Mutating a nanobody against a bacterial spore coat protein U/FanG domain-containing protein

Target sequence: MLLCLFLVGRAQAACTVSATGINFGVYDTFAVTPLDSTGSITVSCDRNPPTDVTVAIGPSGTSGGFTPRMMGQASRPGRLNYNLFTNASRNVIWGDGTGGTATVFLRKINRNHPETATIYGRIPPLQSVASGSYSDRLTVTITP

Starting nanobody, numbered sequentially along the chain: EVQLVESGGGLVQAGGSLRLSCVASGINVSEYSLAWYRQPPGNERDWVATIRLDLTAYADSVKGRFTVSRDNAKNTLYLQMNSLEPEDTATYYCWDQPNAIWGQGTLVTVSS

Predicted starting complex, target first:
């Protein structure tokens, strides 16, 4: 079972965003510990003086929400709950600032000093799902 | 049709205990991965505990304090919550993984 997240950035004037995907690897449906992984979002802005930006990650393209986000299969009905967090202890959901989700604030960005934020991902254990590949598509929005 | 109905929430003092119930219909609780999620006020739902077959798993924040179990004869999932803290205040939801079905939730308020 290969689990991948695809993040699509939305550029704003003078700023660009790039994101690694998050590859969780293989999910063992009998493991009793969460499957954790990380990814990153990098923001570069051609601004002088440097600018601060807010980084939001949108709802799941599969579930339409944050409660929780879901990965799906391309032509199958299987769904796998997951979420993305701002912190390593994975207790602050990274979203768009609505519904109690948080955003991430990056400071002092210019052409010579891009900034990178770490995405902390978690798939809760023991989910009974069919074999195959699961993915979700997310939009990253930056607001200078 | 699958339906999950949570009950057992209420107001409890910090350090206290509650047992939540989730009565299922349309499925057998013994056959499915079933989970508890919780939604603190002003926040999104987050995972608490899962039971699948004889295996259980817990979020770090509740390990050692919460126990998930089920009674197959009553088709009911339980969450025993001990040593409750104010941060455990939330609406607790039952989740049926294969059918992607939520219950209506039951509110737990832990006062200091």
């Amino acid at each position: 079972m290969l689990l991948c997240l695809f993040l699509v950035g939305r550029a704003q004037a003078a700023c660009t965003v790039s994101a690694t995907g998050i590859n969780f690897g293989v999910y063992d449906t009998f493991a009793v510990t969460p499957l954790d992984s990380t990814g990153s979002i990098t923001v570069s802005c051609d601004r002088n003086p440097p600018t601060d930006v807010t980084v939001a990650i949108g709802p799941s393209g599969t579930s339409g929400g944050f409660t929780p986000r879901m990965m799906g299969q391309a032509s199958r009905p299987g769904r796998l709950n997951y979420n993305l967090f701002t912190n390593a202890s994975r207790n602050v959901i990274w979203g768009d600032g609505t519904g109690g989700t948080a955003t991430v604030f990056l400071r002092k960005i210019n052409r010579n000093h891009p900034e990178t934020a770490t995405i902390y991902g978690r798939i809760p254990p023991l989910q009974s799902v069919a074999s195959g590949s699961y993915s979700d598509r997310l939009t990253v929005t930056i607001t200078p | 049709e699958v339906q999950l109905v949570e009950s057992g929430g209420g107001l409890v003092q910090a350090g206290g205990s509650l047992r939540l119930s989730c009565v299922a219909s349309g499925i057998n609780v013994s056959e499915y991965s079933l989970a508890w999620y919780r939604q603190p006020p002003g926040n999104e739902r987050d995972w608490v505990a899962t039971i699948r077959l004889d295996l259980t798993a817990y979020a770090d924040s509740v390990k050692g304090r919460f126990t998930v179990s089920r009674d197959n004869a009553k088709n009911t999932l339980y969450l025993q919550m001990n040593s409750l803290e104010p941060e455990d205040t939330a609406t607790y939801y039952c989740w049926d993984q294969p059918n992607a079905i939520w219950g209506q939730g039951t509110l737990v308020t832990v006062s200091s």

All structures and binding outcomes here are computed predictions, not measurements.

Q: Is a design with S33D, T50G and L55I predicted to improve on its parent, the best design so far?

A: No, it is a step backward. In CDR1, D33 hydrogen-bonds to target S128, whereas serine bonded to the backbone of target L126. In CDR2, G50 has no side chain and only grazes target L126, while I55 keeps target F30 and L126 but loses V32. Thinner packing may contribute, though the three effects cannot be separated.

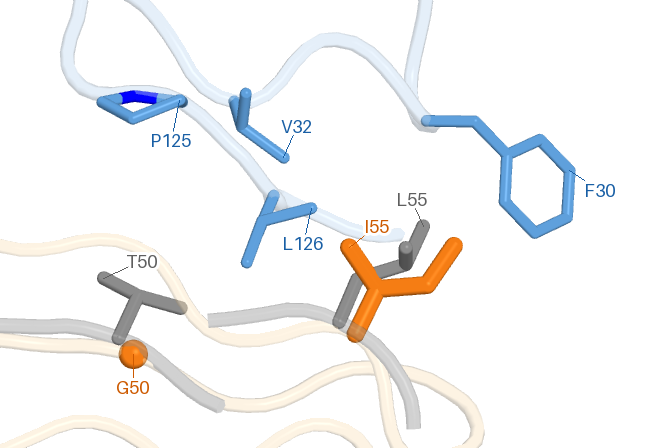
L55I and T50G beside target F30, V32 and L126, with old side chains gray, new ones orange and target residues blue. Dashes in these pictures mark polar contacts in a single prediction; some don't hold up in repeat predictions, and the text doesn't count them.

Q: What is the predicted verdict on T50S?

A: Neutral, so the parent stays. Serine lacks threonine's methyl group but still rests against target L126, which suggests the methyl adds little.

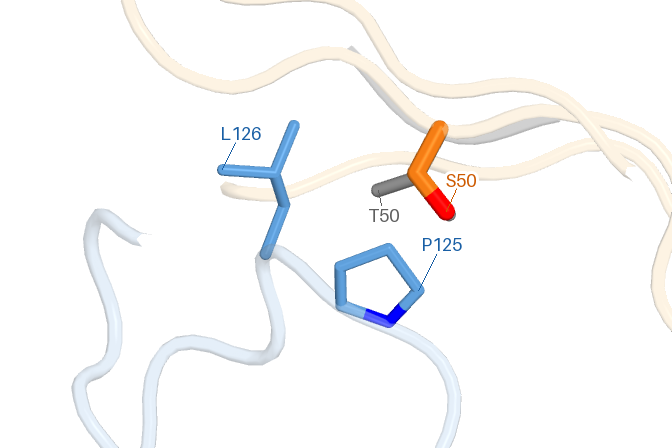
T50S beside target P125 and L126.

Q: Is N28I with R52Y expected to bind better, worse or the same?

A: Much worse, and the model cannot place the binder reliably. Binder N28 has no stable contact in the parent. R52, in CDR2, hydrogen-bonds to target T29, including its backbone, and lies against target T29, F30, L126 and S128. Tyrosine cannot reproduce arginine's array of hydrogen-bond donors, but this pair does not reveal which mutation is responsible.

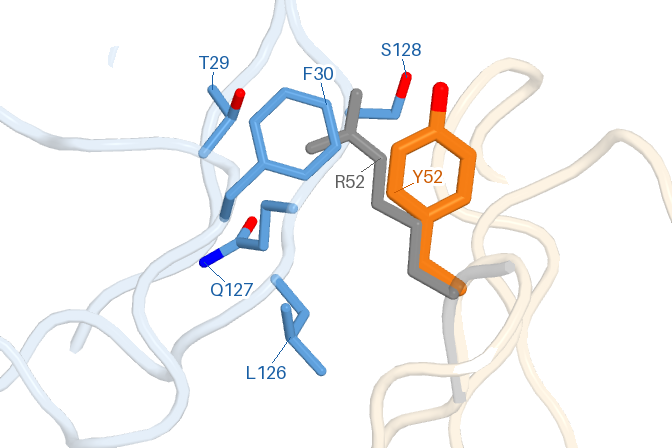
R52Y laid onto the parent's pose, near target T29, F30, L126 and S128.

Q: How do L53V and A57M affect predicted binding?

A: Very negatively, leaving no dependable binding position. Both are in CDR2, where the parent's L53 touches target F30 and A57 nestles against target V32, P125 and L126. Methionine may be too long for the alanine's space, and the shorter valine may reach the phenylalanine less well.

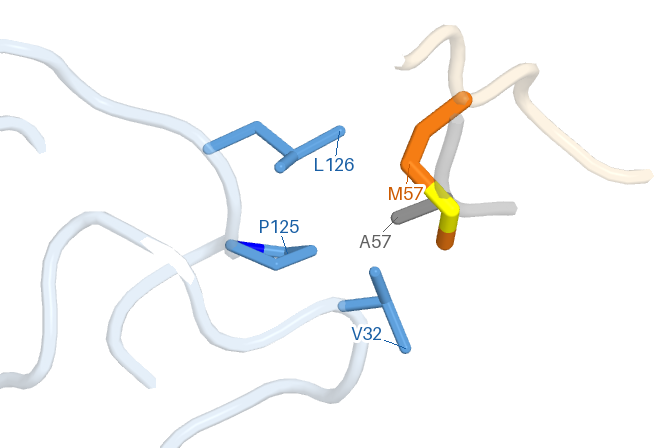
A57M beside target V32, P125 and L126.

Q: Would A100R strengthen the modelled grip on the target?

A: Yes, it strengthens it. The CDR3 alanine makes no lasting contact, whereas arginine reaches target M70 and R79 and hydrogen-bonds to the backbone of target P77. The added packing and bond apparently outweigh having its positive charge near that of target R79. This design becomes the parent.

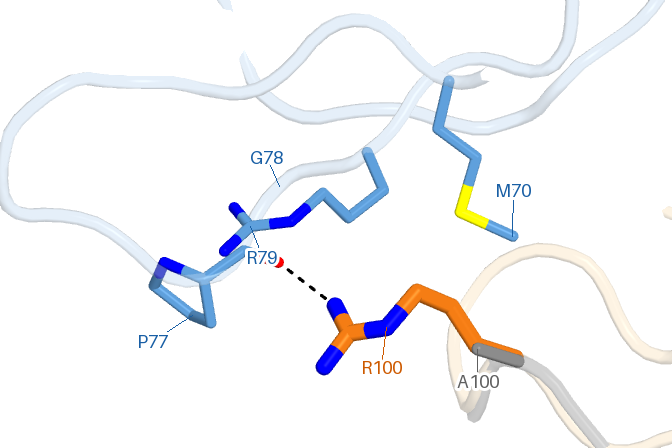
A100R beside target M70, P77 and R79.

Q: With S33I and R52S, is the binder predicted to hold on more firmly?

A: No, far less firmly, and its placement becomes uncertain. Isoleucine lacks a hydroxyl to continue S33's bond to the backbone of target L126. Serine is probably too short to cover target T29, F30, L126 and S128 as R52 does. Either loss could matter.

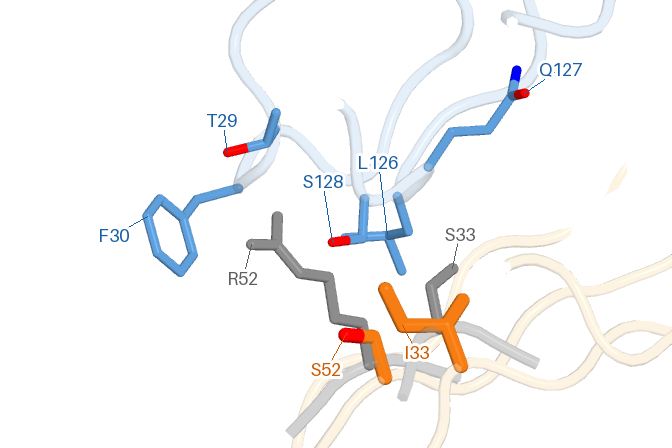
R52S and S33I near target T29, F30, L126 and S128.

Q: Is the design with R52I, W95H and Q97Y a predicted improvement?

A: No, it is a large step backward, with no reliable complex. Isoleucine cannot make R52's side-chain bonds to target T29. In CDR3, histidine offers less surface than W95, which lies against target M70 and N81. Tyrosine replaces the Q97 amide, which bonds to target Q127 and the backbone of target R79. With three contact sites disturbed, none can be singled out.

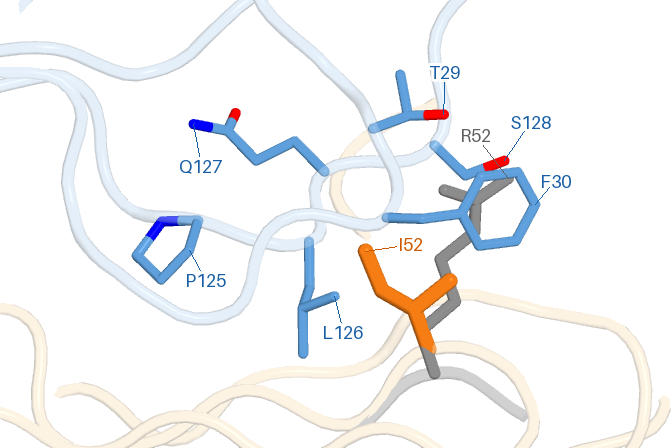
R52I laid onto the parent's pose, near target T29, F30 and L126.

Q: What verdict do the predictions give on T50W?

A: Strongly detrimental: this mutation alone leaves the binder without a convincing position. Threonine and serine both fit against target L126, so the likely explanation is that tryptophan's double ring is too bulky there.

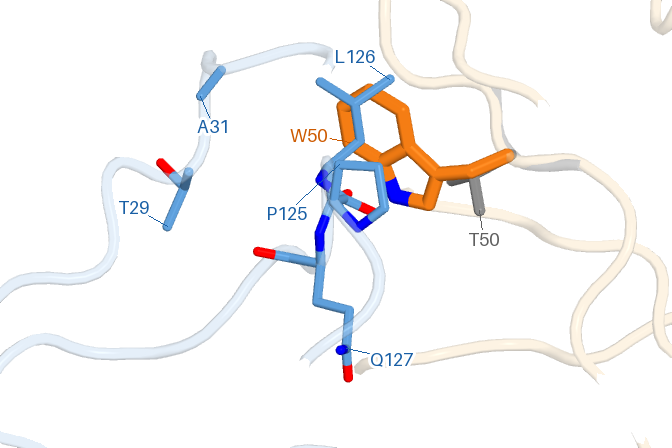
T50W laid onto the parent's pose, near target P125, L126 and Q127.

Q: Do E31R and P98E make computed binding better, worse or the same?

A: Better. In CDR3, P98 only brushes target S128, while glutamate hydrogen-bonds to it, a natural pairing of carboxylate and hydroxyl. CDR1 position 31 has no consistent contact before or after. The new bond is the visible gain, although an indirect contribution from R31 cannot be excluded. Both mutations join the parent.

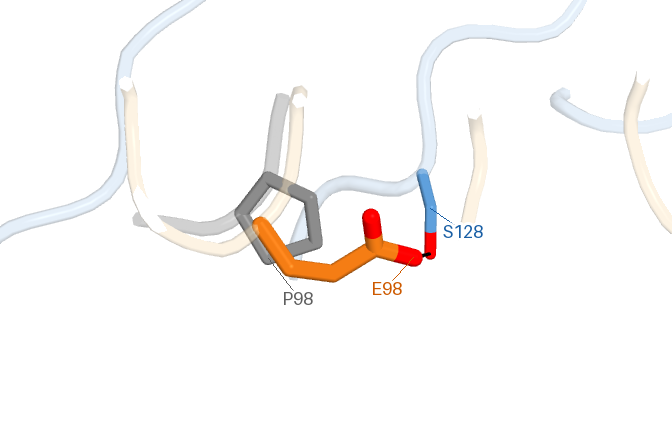
P98E beside target S128.

Q: What is the expected impact of S33Y, Q97I and R100K?

A: Strongly negative, with no trustworthy placement. In the parent, all three positions bond to target backbone: S33 to L126, Q97 to R79 and R100 to P77. Tyrosine is much larger than serine, isoleucine has no polar group, and lysine keeps arginine's charge with a different reach and bonding geometry. Any of those bonds could suffer.

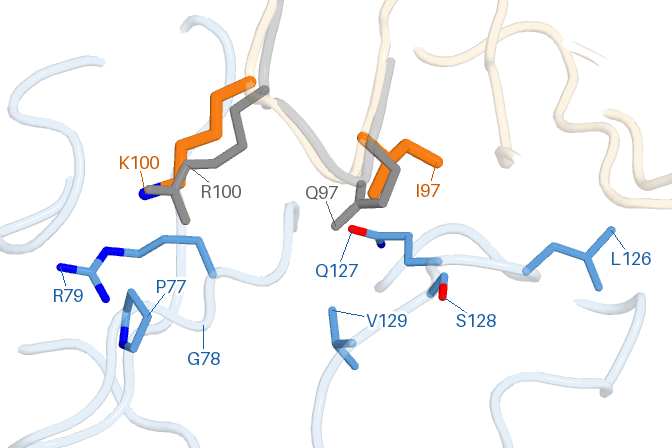
Q97I and R100K laid onto the parent's pose, near target P77, R79, Q127 and S128.

Q: Would R52Y by itself tighten the predicted grip?

A: No, it weakens it greatly. The arginine's bonds to target T29 and its packing with target F30, L126 and S128 disappear. Tyrosine merely skims target P124, suggesting that the binder has shifted. With this parent's surrounding residues, tyrosine does not stand in for arginine.

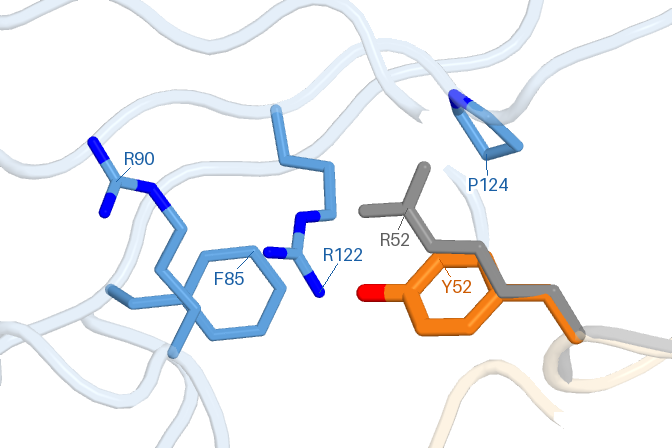
R52Y with the parent laid onto the new pose, near target F85, R90, R122 and P124.

Q: Given S33N, T50S and T56M, would the modelled binder hold more firmly?

A: No, less firmly. N33 keeps the bond to the backbone of target L126 and adds contact with target S128, but binder E98 loses its bond to that serine. S50 still meets target L126, and CDR2 position 56 stays at the fringe of target V32 and L126. Since T50S was neutral earlier, one possibility is that the larger asparagine crowds out E98's bond.

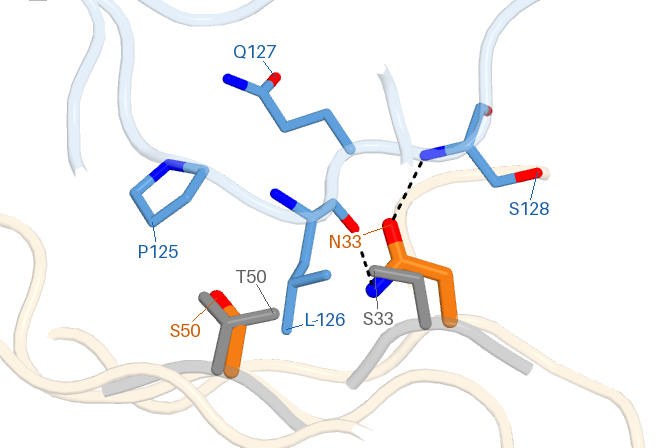
S33N and T50S beside target L126, Q127 and S128.

Q: Are A57W and R100F predicted to improve on the parent?

A: No, they are a major setback, and the binding position is unresolved. Tryptophan probably overfills the space A57 occupies against target V32, P125 and L126, echoing the design with methionine there. However, phenylalanine also removes the side chain that bonds R100 to the backbone of target P77, so either could be responsible.

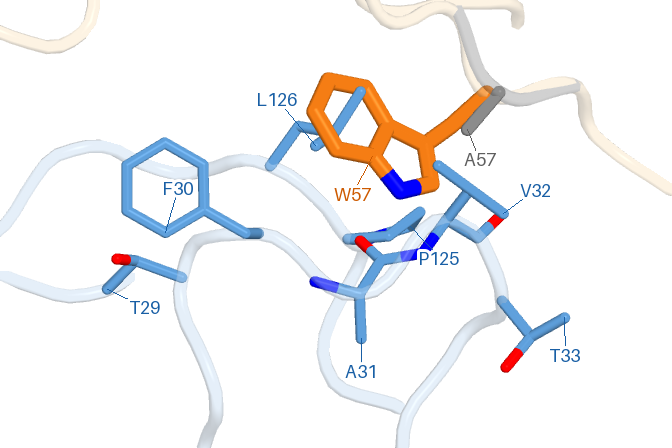
A57W laid onto the parent's pose, near target V32, P125 and L126.

Q: What is the computed verdict on D54G with L55R?

A: Neutral, and the parent is retained. CDR2 position 54 has no regular contact in either form. R55 preserves leucine's packing against target F30, V32 and L126, presumably through its hydrocarbon stem. It also bonds to the backbone of target F30, yet the pair brings no net gain.

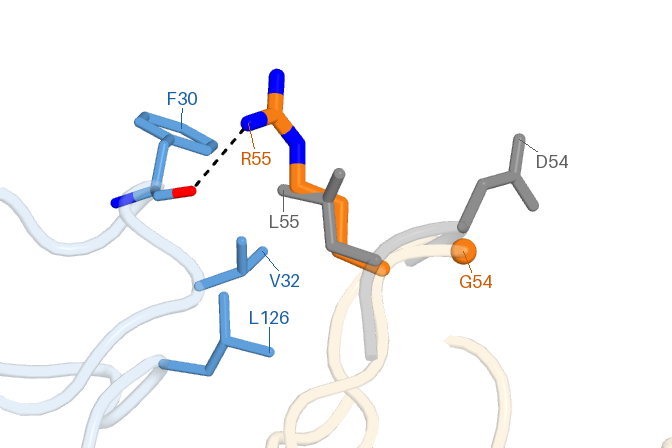
L55R and D54G near target F30, V32 and L126.

Q: Is predicted binding better, worse or the same with S33M, T50D and L55E?

A: Much worse, and no position can be assigned with confidence. Methionine removes the S33 hydroxyl that bonds to the backbone of target L126. The other mutations put negative charges where the parent meets nonpolar target F30, V32 and L126. Burying carboxylates there is probably costly, though neither is tested alone.

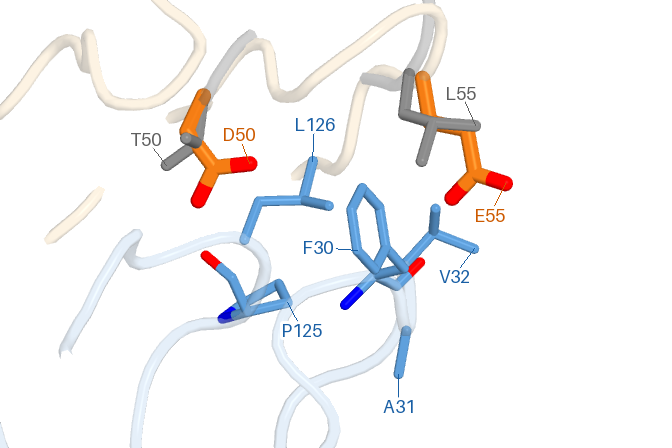
L55E and T50D laid onto the parent's pose, near target F30, V32 and L126.

Q: How do Y32N, R52Y and L53R together affect modelled binding?

A: Positively. Y52 gives up the bonds to target T29, but its ring now lies against target F30, L126 and S128. R53 packs against target F30, which this parent's leucine scarcely reaches. CDR1 position 32 has no settled contact either way. Because R52Y alone was strongly unfavorable, tyrosine seems to need one or both companions, perhaps to brace it or give it room. All three mutations pass into the parent.

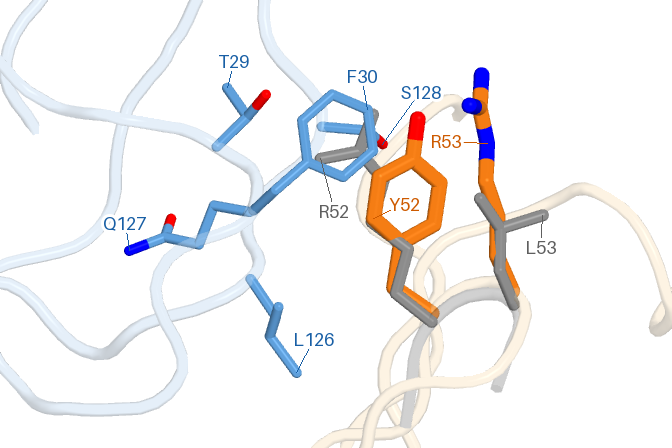
R52Y and L53R beside target T29, F30, L126 and S128.

Q: Would S33D with R53S strengthen the predicted grip?

A: No, it weakens it sharply, and the binder's placement becomes unreliable. Serine at 53 is probably too short to reach target F30. A charged aspartate at 33 cannot donate a hydrogen bond as serine can, so it may forfeit the link to the backbone of target L126. Their separate effects are unknown.

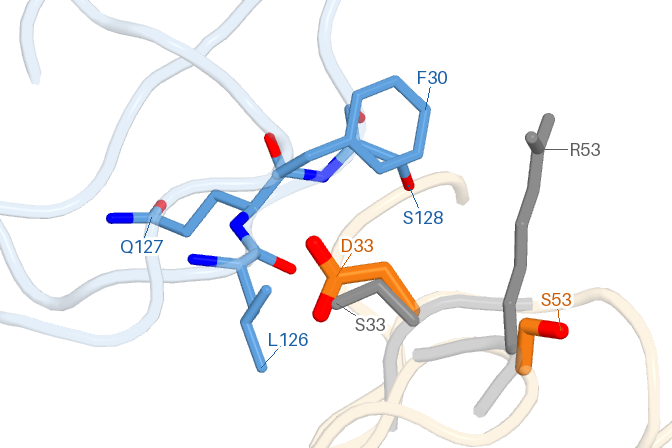
S33D and R53S laid onto the parent's pose, near target F30, L126 and S128.

The best design overall carries E31R, Y32N, R52Y, L53R, P98E and A100R. It is predicted to bind far better than the starting nanobody, with a confidently modelled interface.

Final sequence: EVQLVESGGGLVQAGGSLRLSCVASGINVSRNSLAWYRQPPGNERDWVATIYRDLTAYADSVKGRFTVSRDNAKNTLYLQMNSLEPEDTATYYCWDQENRIWGQGTLVTVSS

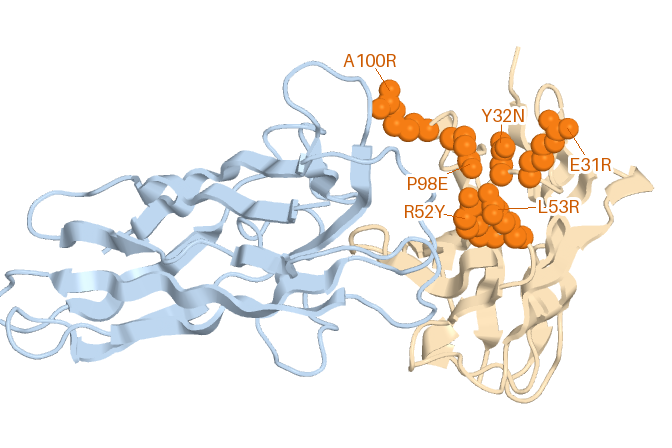
The final complex, with the target pale blue, the binder pale orange and side chains that differ from the start as orange spheres.

The predictions favor a CDR2 that covers the target's nonpolar loop residues F30, V32, P125 and L126. Binder position 50 suits a small threonine or serine, and 55 accommodates leucine or, alongside G54, arginine. Alanine is the safest choice at 57, although larger residues appear there only with other mutations. Position 52 suits arginine in the original setting, while tyrosine is favored only in company with N32 and R53.

Around this patch, the predictions favor well-placed hydrogen bonds. Binder S33, Q97 and R100 bond to the backbone of target L126, R79 and P77 respectively, and binder E98 bonds to target S128. Every design that replaces S33 fares worse, though each carries other mutations too.

Binder W95 supplies a broad ring against target M70 and N81. The framework also contributes: Y37 bonds to target N81, G42 and E44 pair with the backbone of target G100 and G99, and W47 and W102 rest on target prolines. These framework positions are never varied, so their preferences are untested.

The predictions argue against bulk at binder position 50 and, less directly, against bulk at 57, acidic side chains on the nonpolar patch, and giving up the bonds to target backbone at 33, 97 and 100.